The target is the N-terminal domain-containing actin-like protein from Gammaproteobacteria, and its designed partner is an 81-residue minibinder. Every structure and every effect on binding described here comes from computation, not experiment.

Target sequence: MTDPIVRSVEIGYGTSSTVTGVTKEGFVIRTYPSVPVPVKYSKQNLGSDILSSRKTVVVPVGKNKYEVGEDVHASSDPRSSRVLNTEGYIDSERYKALLLGALKMIPDEQVDLLVCGLPVSVMPRREELKQMVEGKHDLGDGREITIKSAWVIAQPLGGLLAYAREGGQGRFNEMKNENLLVVDPGYLTVDWLVTRGLIANENRSGDYEAGMSRVLATVADAALEVFKEHPSFTRINDINVELLDQAFVTGKLKLFGRTMDFPVHQGCDKTPQFDFTDAINSVAEEAISTVVNKVGDAQDLDRIIIVGGPAALYKPALQKAFPNHDIQILQDSLRANVIGFQEGGMQRMNAMVRKGLFKK

Starting binder: MSSYGFTDEQLAELTDLMMDFVEDLVEKFGDDDDYDEDEYEEYLEDFEEELEEFAEEQGLDADDVLDFWEDNVDLILFLYL

The site on the target combines hydrophobic residues, including W151, L157, F172, L198 and I199, with the basic residues R126, K176, R196, R348 and K355. The binder's third helix lies against the hydrophobic group, while its N-terminus and first helix follow the target's 197–204 loop. Each variant is built on, and compared with, the best design so far, called the parent sequence.

Tell me whether the V26→T variant is predicted to gain or lose affinity for the target.

Result: Neither; predicted affinity is about the same. Position 26, in the binder's first helix, has no lasting contact with the target as valine or as threonine, which probably explains why a hydroxyl makes little difference. The swap is not kept.

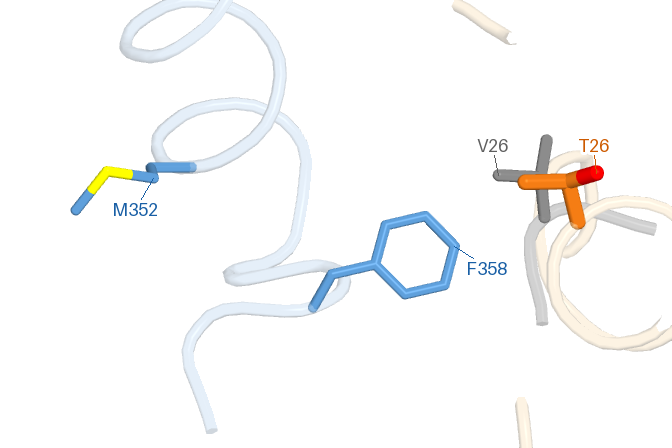
V26→T near target M352 and F358, with the old side chain in gray, the new one in orange and target residues in blue. These views use one predicted model apiece and draw its polar contacts as dashes; the text counts only contacts that most of the models share.

Does M18→F + L75→K + I76→M + F78→R render the binder less effective at binding the target in the model?

Result: Yes, far less effective, as modelled. In the third helix, binder L75 rests against target W151, L157 and L198. Lysine keeps these neighbors and hydrogen-bonds to the L198 backbone, but brings a charge into oily surroundings. Arginine at binder position 78 gives up phenylalanine's contacts with target L161, R165, F172 and L198. It gains W151 and a hydrogen bond to the G344 backbone, but sits near the like charge of R348.

Binder F18, in the first helix, leans more fully on target I199 than methionine did, M76 preserves isoleucine's contact with it, and the whole binder shifts. The new charges are plausible culprits, though no swap is tested alone. All four are discarded.

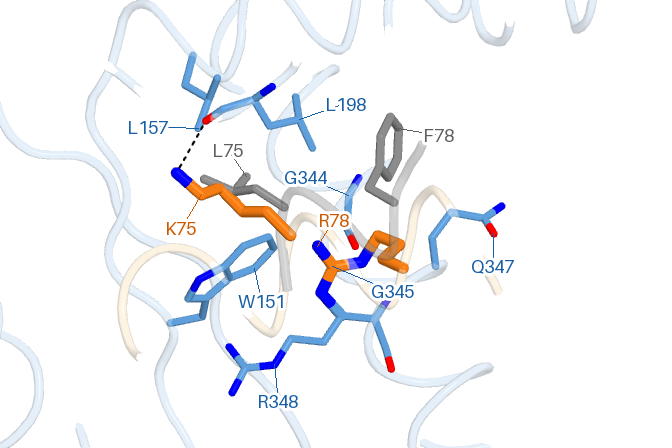
F78→R and L75→K among target W151, L157, L198, G344 and R348.

What does Y80→W do to the computed strength of the complex?

Result: Nothing notable. At the end of the binder's third helix, either ring lies against target K176, so the larger one seems to add little. The parent sequence stands.

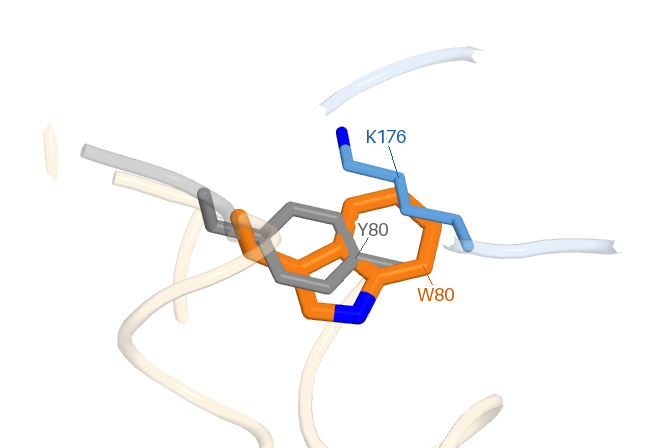
Y80→W beside target K176.

Estimate whether M19→Q improves, impairs or maintains binding.

Result: It is predicted to maintain binding. Binder M19, in the first helix, touches target K176, R196 and I199. Glutamine trades that packing for a hydrogen bond to the K176 backbone, and the binder's N-terminus gains bonds to target E202 and N203. Gains and losses may cancel, and methionine stays.

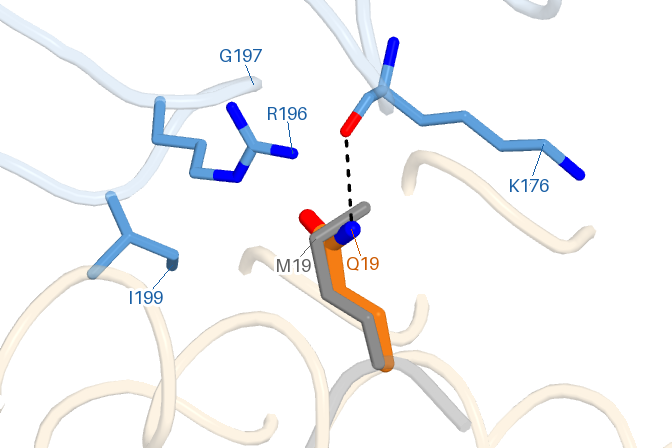
M19→Q with target K176, R196 and I199.

What happens to predicted binding when the binder carries D32→E?

Result: It probably stays level. The aspartate, in a binder loop, has no stable partner on the target, and the longer glutamate only grazes target K355, apparently too lightly to matter. The swap is dropped.

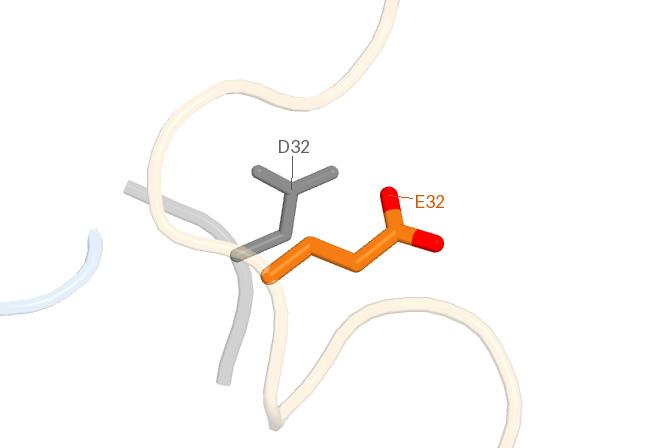
D32→E, with no target residue close enough to be drawn.

Tell me whether the Y35→W variant is expected to gain or lose affinity.

Result: Neither; expected affinity hardly moves. Tyrosine in this binder loop hydrogen-bonds to the backbone of target K355. Tryptophan loses that bond and instead rests against K355 and G356, seemingly an even exchange. The parent sequence is unchanged.

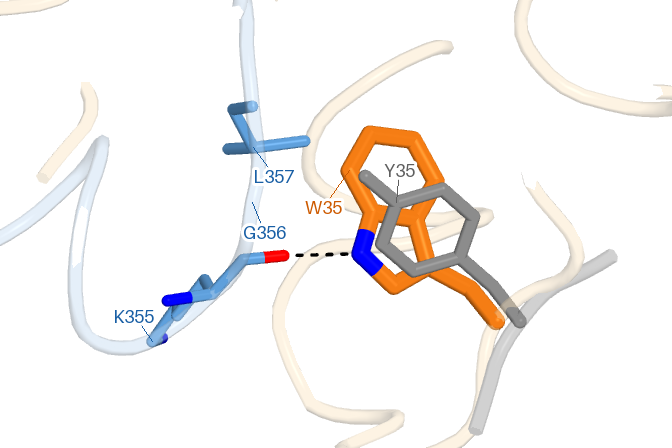
Y35→W alongside target K355, G356 and L357.

Does L75→V + F78→D + L79→F + Y80→F make the modelled binder less effective?

Result: Yes, it is predicted to bind much more weakly. All four swaps are in the binder's third helix. The shorter V75 no longer reaches target L157, and D78 retains only target Q347 from phenylalanine's broad set of neighbors. Binder F79 adds target M175 to leucine's contacts, while F80 still meets target K176.

Replacing a large hydrophobic side chain with a small charged one at 78 probably leaves nonpolar surface poorly covered, though the blame cannot be assigned to one swap. None is carried forward.

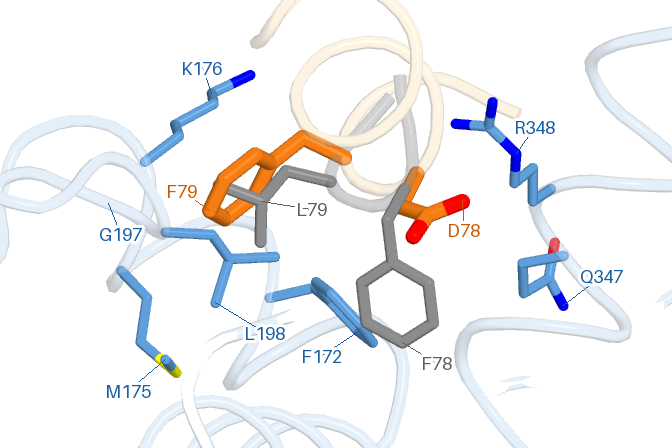
L79→F and F78→D near target F172, M175, K176, L198 and Q347.

What does F78→I do to the predicted strength of the complex?

Result: It strengthens it, by prediction. Isoleucine at this third-helix position keeps target F172, G344 and Q347, lets go of L161, R165 and L198, and picks up W151. Elsewhere, binder Y35 gains a hydrogen bond to the backbone of target G356.

A compact, branched side chain may fit between the target's aromatic rings better than phenylalanine does. Unlike the arginine and aspartate tried here, it also keeps the position nonpolar. This variant becomes the parent sequence.

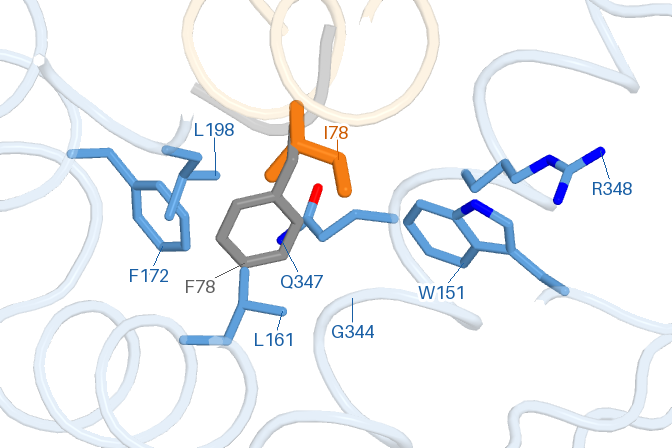
F78→I amid target W151, F172, G344 and Q347.

Estimate whether D8→N improves, impairs or maintains binding.

Result: Computed binding is likely maintained. In the binder's first helix, both aspartate and asparagine hydrogen-bond to target N201 and N203, suggesting that the charge is dispensable. Aspartate stays in the parent sequence.

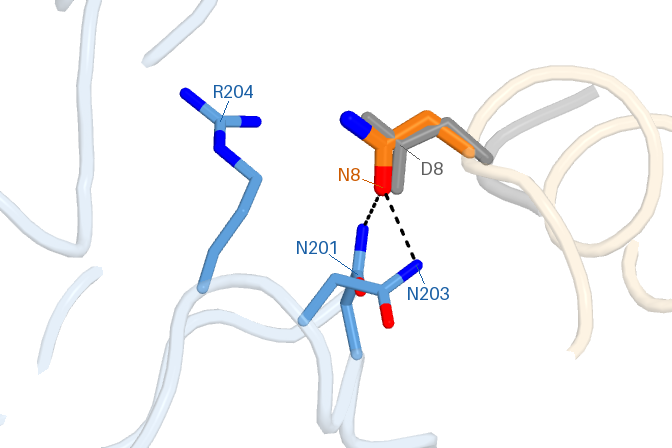
D8→N facing target N201 and N203.

What happens to modelled binding when the binder carries D71→E?

Result: It probably holds steady. Binder D71, in the third helix, forms a salt bridge with target R126. Glutamate still touches the arginine but loses the bridge, which may therefore contribute little. The swap is not adopted.

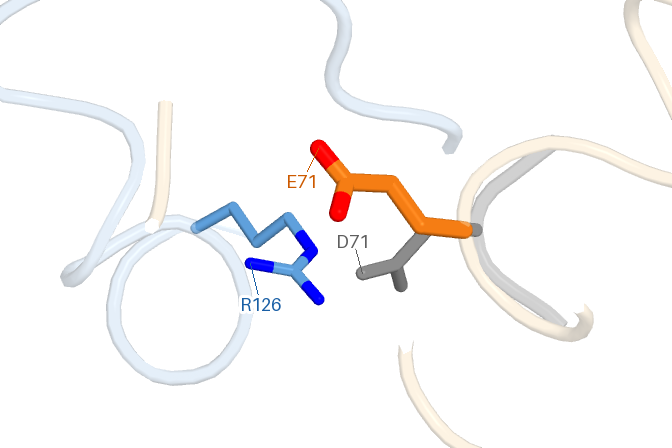
D71→E next to target R126.

Tell me whether the D8→E variant gains or loses predicted affinity.

Result: Neither; the prediction is essentially unchanged. Despite its extra length, glutamate in the first helix makes hydrogen bonds to the same target residues, N201 and N203. The position appears to accept several polar side chains, and the parent sequence remains.

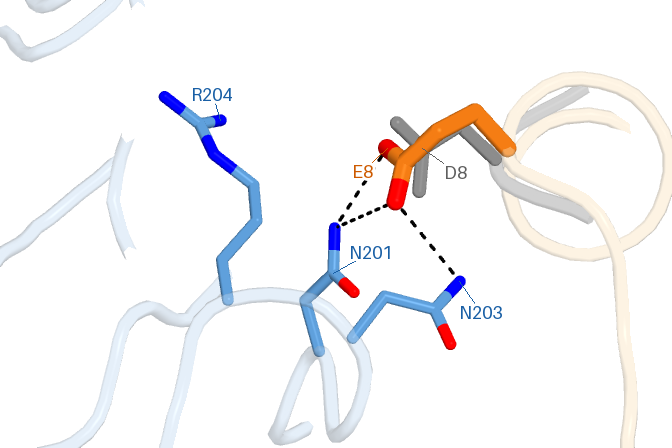
D8→E with target N201, N203 and R204.

Does D8→N + L11→Y + Y40→L + Y80→F leave the binder less effective in the model?

Result: No, it is predicted to be more effective. In the first helix, binder L11 touches only target N201. Tyrosine extends along I199, A200 and N201 and hydrogen-bonds to the backbones of R196 and I199. Binder N8 keeps its hydrogen bonds and F80 stays against target K176. In the second helix, binder L40 still touches target L357 but lacks tyrosine's bond to its backbone.

Y11 is the most plausible contributor, since it adds both packing and hydrogen bonds and D8→N was neutral alone, but no variant isolates it. All four swaps enter the parent sequence.

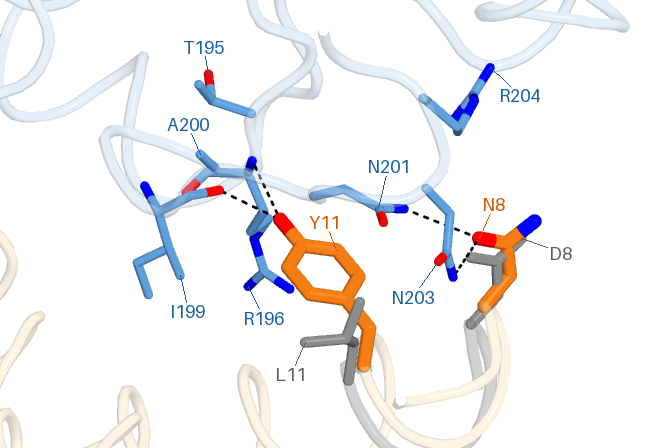
L11→Y and D8→N along target R196, I199, A200, N201 and N203.

What does D31→H do to the expected strength of the complex?

Result: Nothing notable. This binder loop aspartate just brushes target K355, and histidine makes no persistent contact, so there is probably little to lose. The swap is left out.

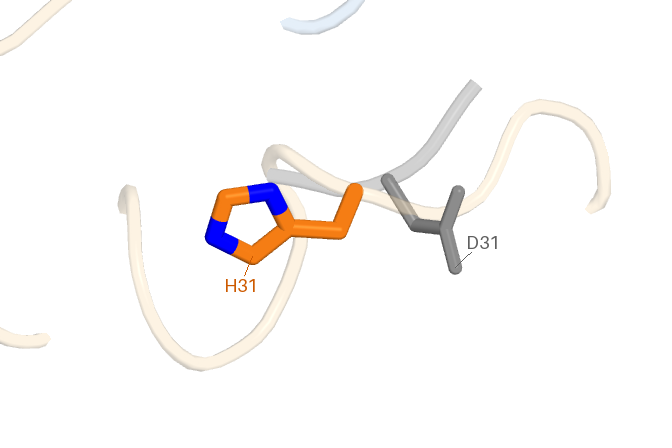
D31→H, with no target residue near enough to be shown.

The best design overall carries D8→N + L11→Y + Y40→L + F78→I + Y80→F. It is predicted to bind far better than the starting design, with a confidently modelled interface.

Final binder: MSSYGFTNEQYAELTDLMMDFVEDLVEKFGDDDDYDEDELEEYLEDFEEELEEFAEEQGLDADDVLDFWEDNVDLILILFL

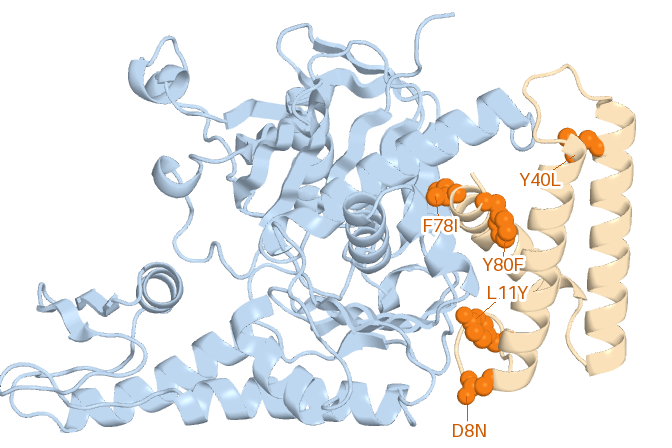
The final complex, with the target in pale blue, the binder in pale orange and side chains that differ from the start as orange spheres.

For this target, the predictions favor a nonpolar face on the binder's third helix: leucine at 75 against target W151, L157 and L198, a compact isoleucine at 78 between target W151 and F172, and leucine at 79 by target K176 and L198. In the first helix, the favored design has a tyrosine at 11 that both lies along the target's loop and bonds to its backbone, with a polar residue at 8 for target N201 and N203.

Around this core, binder D16 and D74 pair with target R196 and R348, although neither is varied, and position 80 tolerates different aromatic rings. The predictions offer little reward for changing the binder's peripheral positions 26, 31 and 32. They argue most strongly against combinations that put charge at 78 while shrinking or charging 75.